Biochemist: What is the target, and what are we starting from?

Structural biologist: The target is a retrotransposon Copia-like N-terminal domain-containing protein from Cajanus cajan, possibly just one domain of it. The binder is a nanobody, numbered sequentially along its chain. Every structure and outcome here is predicted, with no binding measurements behind it.

Biochemist: The target sequence is: MNSSPPSPPPPPIHANPVNTVPPKNLPPNSHLSLTFSHTISEKLDTKNYLLWCQQVEPVIKGHRLHHYLVNPQIPQKFATLANRDAGRISESYLAWEQQDQLLLSWLQSSMSKDMLTRVIGCKSSFQLWDKIHSYFHSHMNAKARQLRNELRSTTLENMSISEYVL

The starting nanobody is: QVQLQESGGGLVQAGGSLRLSCAASGSSFTMNVMGWYRQAPGKQRELVAHSNRSGYTNYADSVKGRFTISRDNAKNTVYLQMNSLKPEDTAVYYCNAKRYDESLNQYQYWGQGTQVTVSS

Predicted starting complex, target first:
Amino acid sequence: MNSSPPSPPPPPIHANPVNTVPPKNLPPNSHLSLTFSHTISEKLDTKNYLLWCQQVEPVIKGHRLHHYLVNPQIPQKFATLANRDAGRISESYLAWEQQDQLLLSWLQSSMSKDMLTRVIGCKSSFQLWDKIHSYFHSHMNAKARQLRNELRSTTLENMSISEYVL
Amino acid sequence: QVQLQESGGGLVQAGGSLRLSCAASGSSFTMNVMGWYRQAPGKQRELVAHSNRSGYTNYADSVKGRFTISRDNAKNTVYLQMNSLKPEDTAVYYCNAKRYDESLNQYQYWGQGTQVTVSS
Repeated sequence: MNSSPPSPPPPPIHANPVNTVPPKNLPPNSHLSLTFSHTISEKLDTKNYLLWCQQVEPVIKGHRLHHYLVNPQIPQKFATLANRDAGRISESYLAWEQQDQLLLSWLQSSMSKDMLTRVIGCKSSFQLWDKIHSYFHSHMNAKARQLRNELRSTTLENMSISEYVL
Repeated sequence: QVQLQESGGGLVQAGGSLRLSCAASGSSFTMNVMGWYRQAPGKQRELVAHSNRSGYTNYADSVKGRFTISRDNAKNTVYLQMNSLKPEDTAVYYCNAKRYDESLNQYQYWGQGTQVTVSS
């Protein structure tokens, strides 16, 4: 018997990174706004992780930003040592940072206050994403172990638990 | 100095299996992303699979259903189970790892490569 860990995978990140920043000379485009218009009605808490994932992942994919969360390609902050000495930050880093921070802010807005306190200190959206999934993956594994222990107590001799790492 | 050490390559007949492993040494940090790329003669290096620390996986279309990536974060080690191997899987397989520090500096590491040869 195989007890799989209930870890919902985030979407694959095979899609080419796409810079969706509008051209510099256009006014902010409300259809392509860097802010997210979707509000997640059920804030992330300890009881609704899978539902939360099902709600947020399509929004992130629709904005084509899931690559920011899983395998980010963070541009060099300074293109040369001379630029570093002058404090001149690269345009590619500034564009990445702007989009990343808006994604981070949106993800935080979808979380309960209790969950936010558990993931304090994240500077980027991928750090927050990794901490959220790591927290719930660990919690789900602990619950699976607890349930298996309860099944083995007193009356069950069934070794249907075919062990492999979840 | 972080070093990636691949193992598990070799010669195998079509339809066979191999398991690659790659351990990152010289780092106290768990790598954020680990994975495998491959390069056949005369071709560009291509992604095969990668996994982040939370178990998020991604595969090239050509290997889906046949290859499985897994990792052991405590050992900073990634594995690639390759089943139903085909001659077109013949390539040098390179381990790849990425780490991000708290200032978001990005560090990428490559292994030396391990040859996988699938004979018909």

How does it sit?

Structural biologist: It spans a target loop, Asn71 to Ile74, and the helix running from Phe126 past His133. The nanobody's Val33 in CDR1 and His50 in CDR2 rest against Asn71. Also in CDR2, Arg53 and Ser54 engage the target's Asp130, while Tyr56 lies against Val70 and Trp129. From CDR3, Lys98, Tyr100 and Gln106 hydrogen-bond to the loop, and Tyr100 and Leu104 contact Phe126.

Biochemist: The first round tries Arg53Lys. Does it bind worse than the starting design?

Structural biologist: No, they are predicted to be comparable. Arginine forms a salt bridge with the target's Asp130, which lysine only grazes. The nanobody resettles and its Tyr56 gains a hydrogen bond to the target's Glu57, perhaps compensating. Arg53 stays.

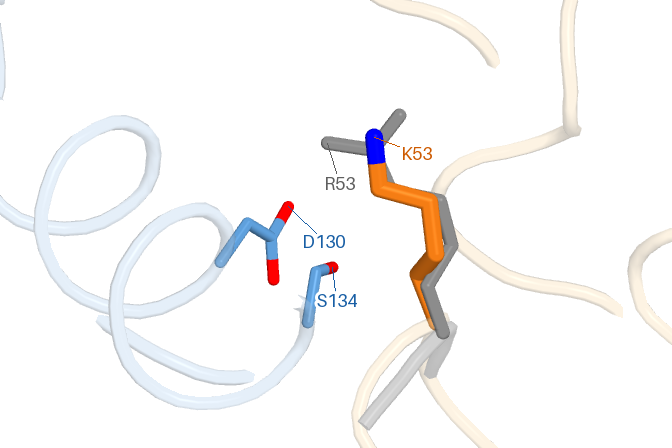
Arg53Lys near the target's Asp130 and Ser134, with the old binder laid onto the new pose; close-ups show old side chains gray, new ones orange and target residues blue. These views use one predicted model apiece and draw its polar contacts as dashes; the discussion ignores those that don't recur across predictions.

Biochemist: Is Lys98Gln/Tyr100Leu, in CDR3, harmful or helpful to the complex?

Structural biologist: Very harmful, by prediction, and no reliable binding mode emerges. Lys98 hydrogen-bonds to the target's Asn71 and Gln73, while Tyr100 bonds to the Pro72 backbone and contacts Pro72, Ile74 and Phe126. Changing both may loosen the hold on that loop, but neither can be blamed alone.

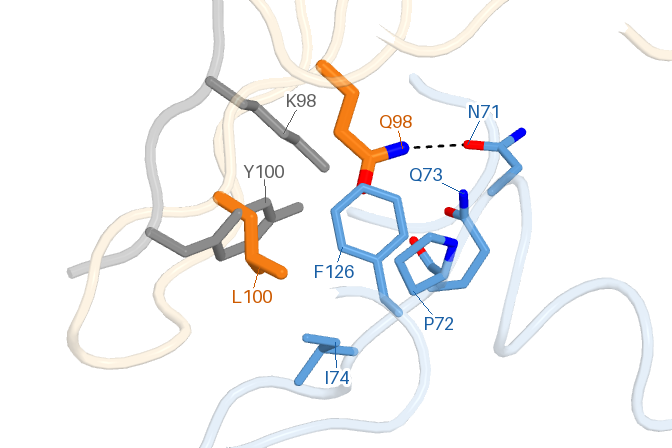
Lys98Gln/Tyr100Leu with the target's Asn71, Pro72, Gln73, Ile74 and Phe126.

Biochemist: Is the nanobody a worse binder after Val33Leu/Glu102Tyr?

Structural biologist: Yes, it is predicted to bind far worse. Val33 rests on the target's Asn71, and Glu102 in CDR3 only brushes Lys123 and Gln127. Both replacements are larger, but the variant cannot be placed with confidence, so the cause is unclear.

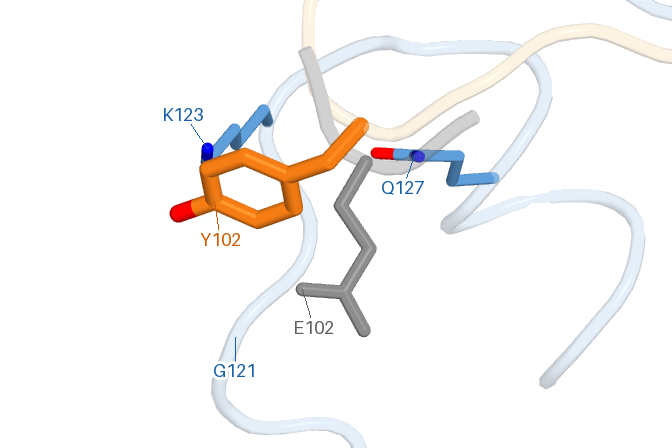
Glu102Tyr laid onto the earlier design's pose, near the target's Gly121, Lys123 and Gln127.

Biochemist: Should Asn52Phe, in CDR2, go into affinity maturation?

Structural biologist: No, it seems to undermine predicted binding severely. Asparagine makes only glancing contact with the target's Val70, and phenylalanine leaves no dependable model of the complex. A rigid, nonpolar ring may not fit there.

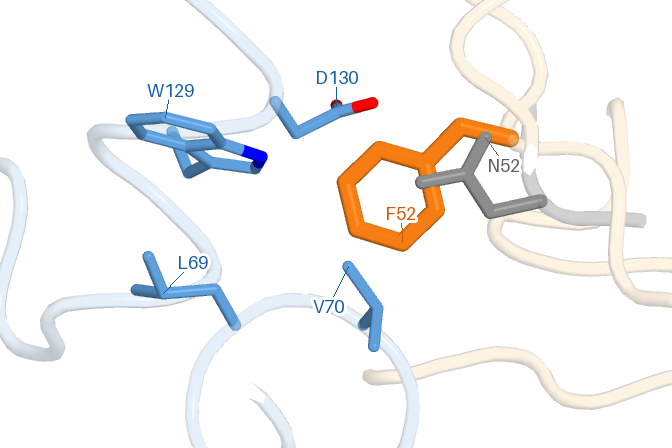
Asn52Phe with the target's Leu69, Val70, Trp129 and Asp130.

Biochemist: Would Tyr100His count as an affinity-maturing mutation?

Structural biologist: No, it erodes predicted affinity. Histidine still meets the target's Pro72 and Phe126, but loses tyrosine's backbone hydrogen bond and the Ile74 contact. The nanobody's Ser54 also loses its bond to Asp130. A more polar ring probably suits this hydrophobic patch poorly.

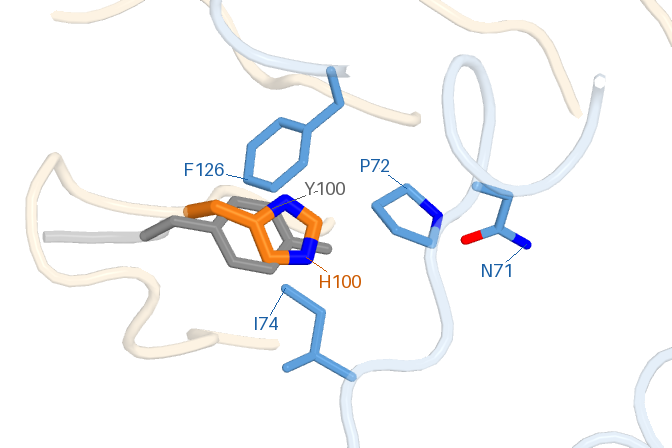
Tyr100His with the target's Asn71, Pro72, Ile74 and Phe126.

Biochemist: Does Asp101Pro compromise recognition of the target?

Structural biologist: Yes, heavily in the prediction, which finds no convincing arrangement. Asp101 hardly reaches the target's Gln127, so lost contacts explain little. Proline restricts the backbone and might distort CDR3.

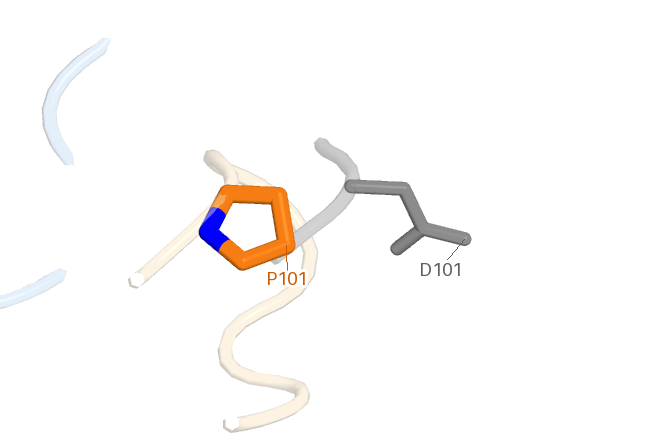
Asp101Pro, with no target residue close enough to be drawn.

Biochemist: Is the Lys98Ser variant worse at binding than the working design, still our original?

Structural biologist: No, the two are computed to be comparable. Serine keeps a hydrogen bond to the target's Asn71 but not to Gln73. In CDR2, Ser54 trades its Asp130 bond for a backbone bond to His137, Tyr56 bonds to Glu57, and Asn58 meets His66. Lysine's charge looks dispensable, though Lys98 stays.

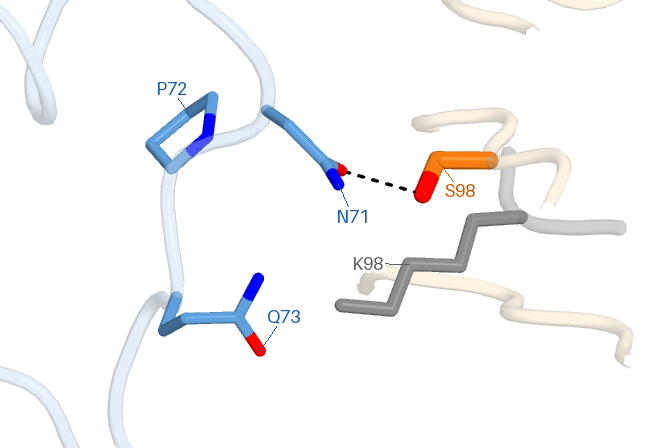
Lys98Ser with the target's Asn71, Pro72 and Gln73.

Biochemist: Is Val33Ile harmful or helpful?

Structural biologist: Neither; it is modelled as roughly neutral. Isoleucine, branched like valine, keeps the contact with the target's Asn71. The nanobody's Leu104 picks up Gln127, while Ser54 and Lys98 lose their bonds to Asp130 and Gln73. Valine remains.

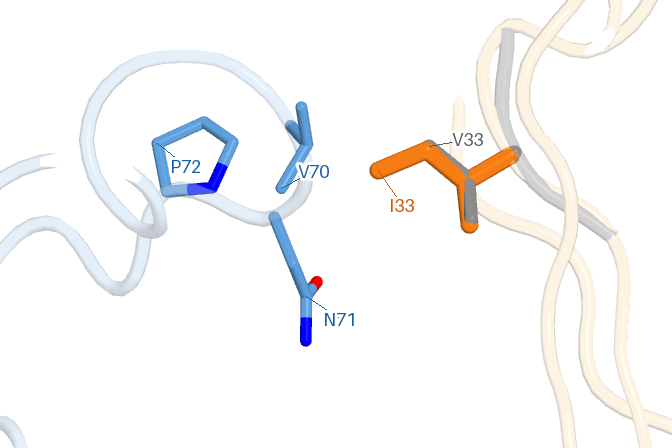
Val33Ile near the target's Val70, Asn71 and Pro72, with the old binder laid onto the new pose.

Biochemist: Is it a worse binder after Gln106Gly?

Structural biologist: No, predicted binding is about the same. Glutamine hydrogen-bonds to the backbone of the target's Ile74, whereas glycine makes no lasting contact. New bonds from the nanobody's Tyr56 to Glu57 and Lys98 to the Pro72 backbone may offset that. The working design is unchanged.

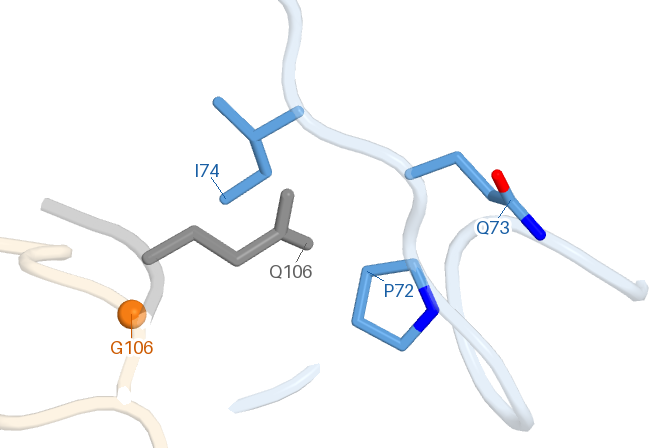
Gln106Gly with the target's Pro72, Gln73 and Ile74.

Biochemist: Should Ser54Lys go into affinity maturation?

Structural biologist: No, it is expected to undermine binding badly. Serine bonds to the target's Asp130 and nestles against His133. Lysine might seem a natural partner for the aspartate, yet no trustworthy complex results. Possibly it is too long for a spot so close to the helix.

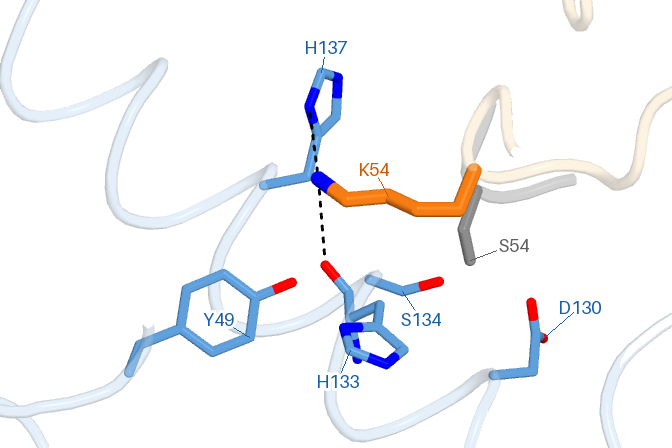
Ser54Lys with the target's Tyr49, Asp130, His133, Ser134 and His137.

Biochemist: Would Asn52Gln/Tyr100Ile be considered affinity-maturing?

Structural biologist: Yes, it improves predicted affinity and becomes the working design. Gln52, one carbon longer than asparagine, hydrogen-bonds to the backbone of the target's Leu69 and Val70. Ile100 keeps Pro72 and Phe126 but gives up tyrosine's hydrogen bond and Ile74. The nanobody's Asn32 gains Phe126 and Tyr56 gains Glu57, while the Val33 contact with Asn71 goes, as do the bonds from Ser54 to Asp130 and Lys98 to Gln73. Glutamine's reach is a plausible explanation, but the credit belongs to the pair.

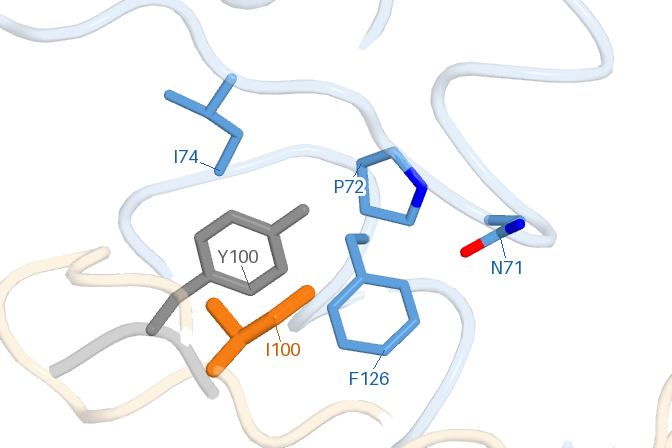
Tyr100Ile with the target's Asn71, Pro72, Ile74 and Phe126.

Biochemist: On that background, does Gln106Leu compromise recognition?

Structural biologist: No, predicted recognition improves, and the mutation is carried forward. Leucine gives up the backbone hydrogen bond but stays against the target's Ile74, a good hydrophobic match. The nanobody's Ile100 now reaches Ile74 too, and Leu104 moves from Ile74 to Phe126. This nonpolar cluster apparently outweighs Asn32 leaving Phe126 and Gln52 losing its bond to Val70.

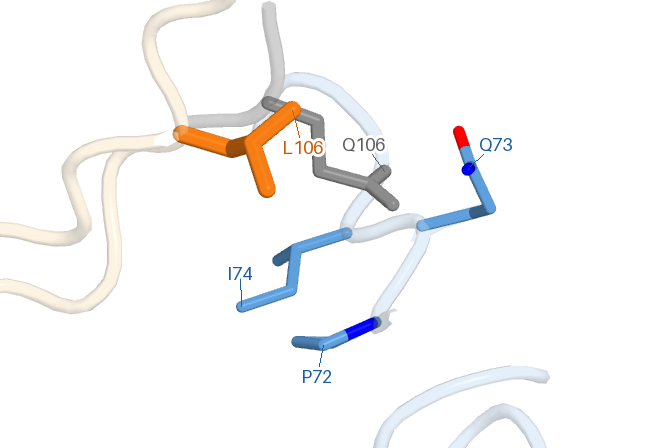
Gln106Leu with the target's Pro72, Gln73 and Ile74.

Biochemist: Is the Ile100Leu variant worse at binding than this working design?

Structural biologist: Yes, it is predicted to be worse. Isoleucine bridges the target's Pro72, Ile74 and Phe126; leucine leaves the loop and meets only Phe126 and Gln127. The nanobody's Asn32 and Val33 gain Phe126, but Leu104 swaps it for Lys123. As the two side chains are isomers, shape seems to matter. Ile100 stays.

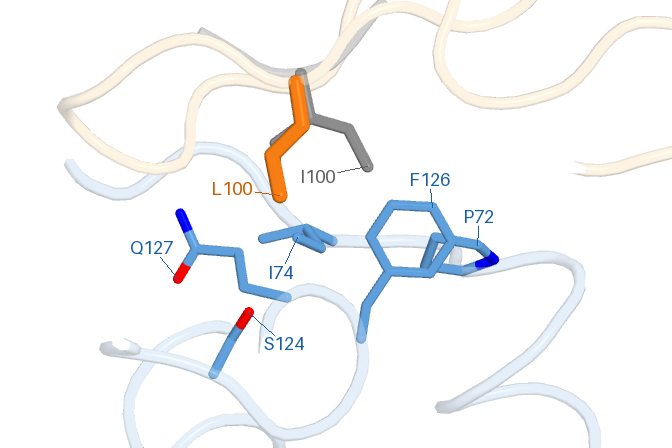
Ile100Leu with the target's Pro72, Ile74, Ser124, Phe126 and Gln127.

Biochemist: Is Tyr56Ser/Lys98Arg harmful or helpful?

Structural biologist: Strongly harmful in the model. Tyr56 hydrogen-bonds to the target's Glu57 and His66 and lies against Glu57, Val70, Trp129 and His133; serine merely skims His133 and His137. Arg98 bonds more extensively than lysine, to Asn71, Pro72 and Gln73. That makes the missing ring the likelier cause, though this round cannot separate them.

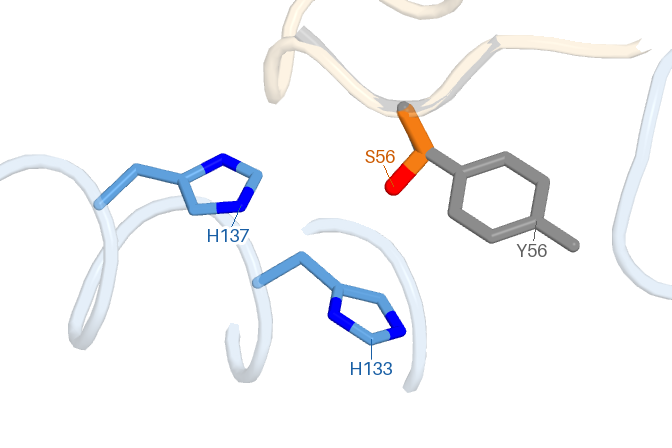
Tyr56Ser near the target's His133 and His137, with the old binder laid onto the new pose.

Biochemist: Is it a worse binder after Leu106Pro?

Structural biologist: Yes, it is expected to bind worse, so leucine stays. Both residues touch the target's Ile74, and although the nanobody moves, the contacts don't explain the decline. Proline's backbone constraint may be responsible.

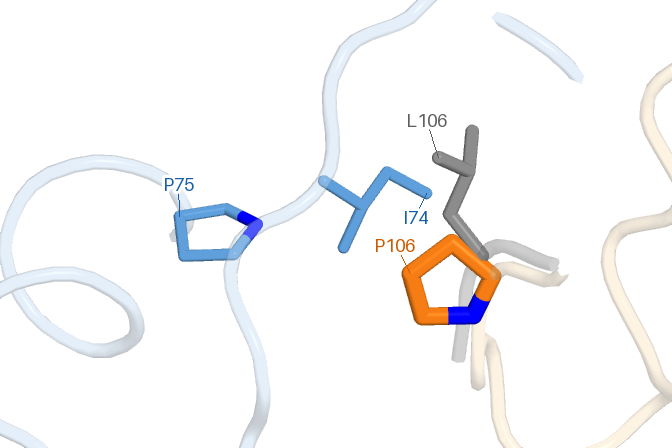
Leu106Pro near the target's Ile74 and Pro75, with the old binder laid onto the new pose.

Biochemist: Should Ser54Pro go into affinity maturation?

Structural biologist: It's optional, as predicted binding seems unaffected. Serine by now rests on the target's His133 and Ser134, with a backbone bond to His137; proline only brushes His137. The nanobody's Tyr56 loses Glu57 and its bond to His66, but Val33, Gln52 and Lys98 gain contacts with Asn71. A compact residue seems tolerable here, and Ser54 stays.

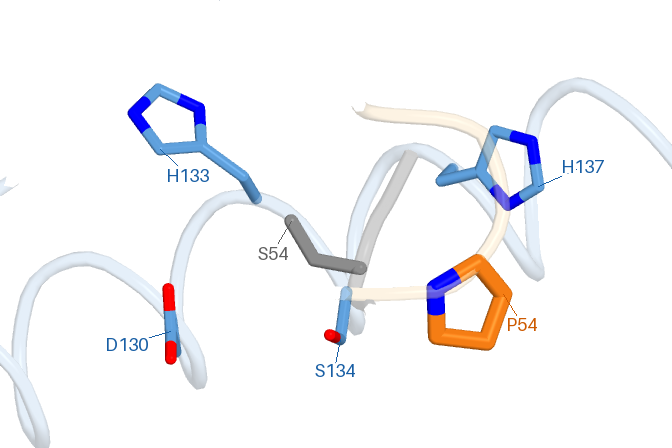
Ser54Pro with the target's Asp130, His133, Ser134 and His137.

Biochemist: Would His50Leu count as affinity-maturing?

Structural biologist: Yes, predicted affinity rises, and it joins the working design. Leucine keeps histidine's contacts with the target's Val70 and Asn71 but cannot hydrogen-bond to the Val70 backbone. The nanobody's Gln52 regains its own bond there, so the backbone still has a partner while leucine presumably supplies a better nonpolar fit.

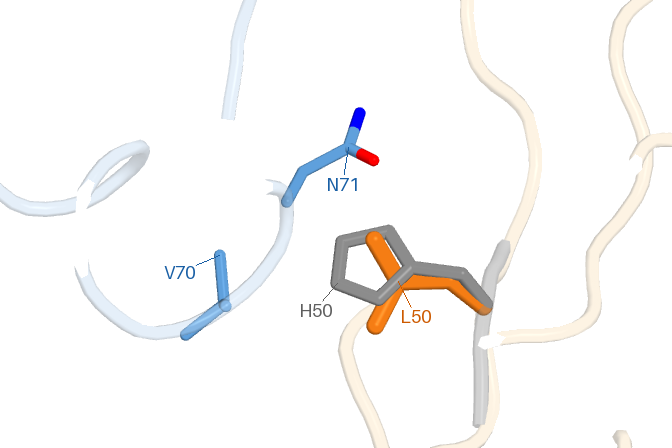
His50Leu near the target's Val70 and Asn71, with the old binder laid onto the new pose.

Biochemist: Does Asn32His/Tyr56Arg compromise recognition?

Structural biologist: Yes, predicted recognition suffers greatly, and the pair is dropped. Asn32 touches the target's Phe126, whereas histidine finds no steady partner. Arg56 abandons tyrosine's whole site for a salt bridge with the target's Glu157. The nanobody's Gln52, Lys98 and Leu106 also lose their links to Leu69, Pro72 and Ile74 respectively. Losing tyrosine may again be the trouble, but it is not tested alone.

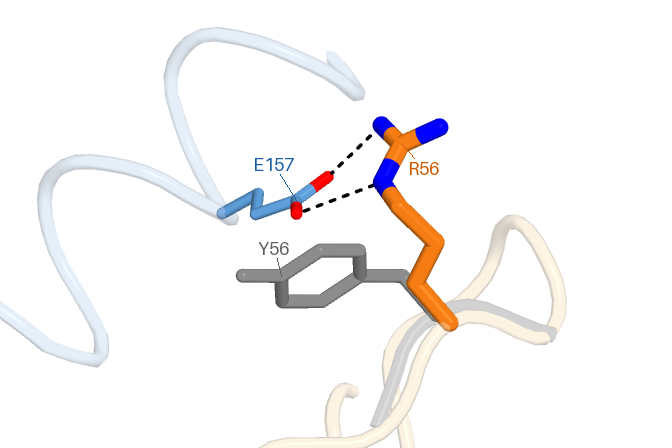
Tyr56Arg with the target's Glu157, with the old binder laid onto the new pose.

Biochemist: Which design is best overall?

Structural biologist: His50Leu/Asn52Gln/Tyr100Ile/Gln106Leu, which is predicted to bind far better than the start, with a confidently modelled interface.

Its sequence is: QVQLQESGGGLVQAGGSLRLSCAASGSSFTMNVMGWYRQAPGKQRELVALSQRSGYTNYADSVKGRFTISRDNAKNTVYLQMNSLKPEDTAVYYCNAKRIDESLNLYQYWGQGTQVTVSS

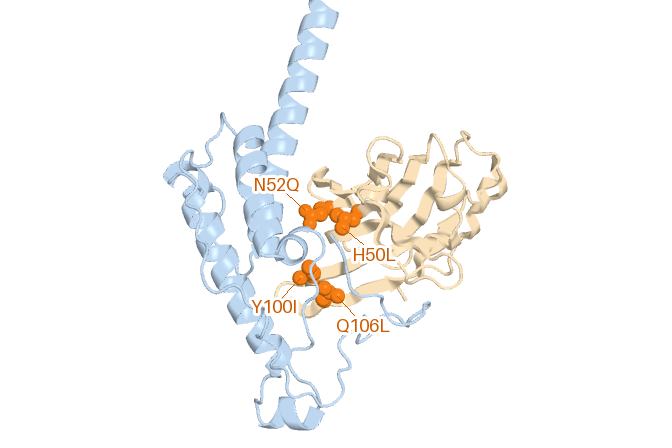
The whole final complex, with the target pale blue, the binder pale orange and side chains that differ from the start as orange spheres.

Biochemist: So what does this target want from a binder?

Structural biologist: The predictions favor nonpolar CDR3 side chains of the right shape. The nanobody's Ile100 bridges the target's Pro72, Ile74 and Phe126, with Leu106 against Ile74 and Leu104 against Trp96. In CDR2, they favor leucine at 50 against the target's Val70 and Asn71, and glutamine at 52, introduced along with Ile100, reaching the Leu69 and Val70 backbone. Tyr56 looks worth keeping, since it combines hydrogen bonds with broad ring contact and both variants lacking it fare badly.

The nanobody's Arg53 and Lys98 add polar links to the target's Asp130 and Asn71, though lysine at 53 or serine at 98 does about as well on the starting design. The predictions argue against phenylalanine at 52, lysine at 54, histidine or leucine at 100, and proline at 101 or 106. They also caution against guarding every hydrogen bond: at 50 and 106, giving one up for leucine improves modelled binding.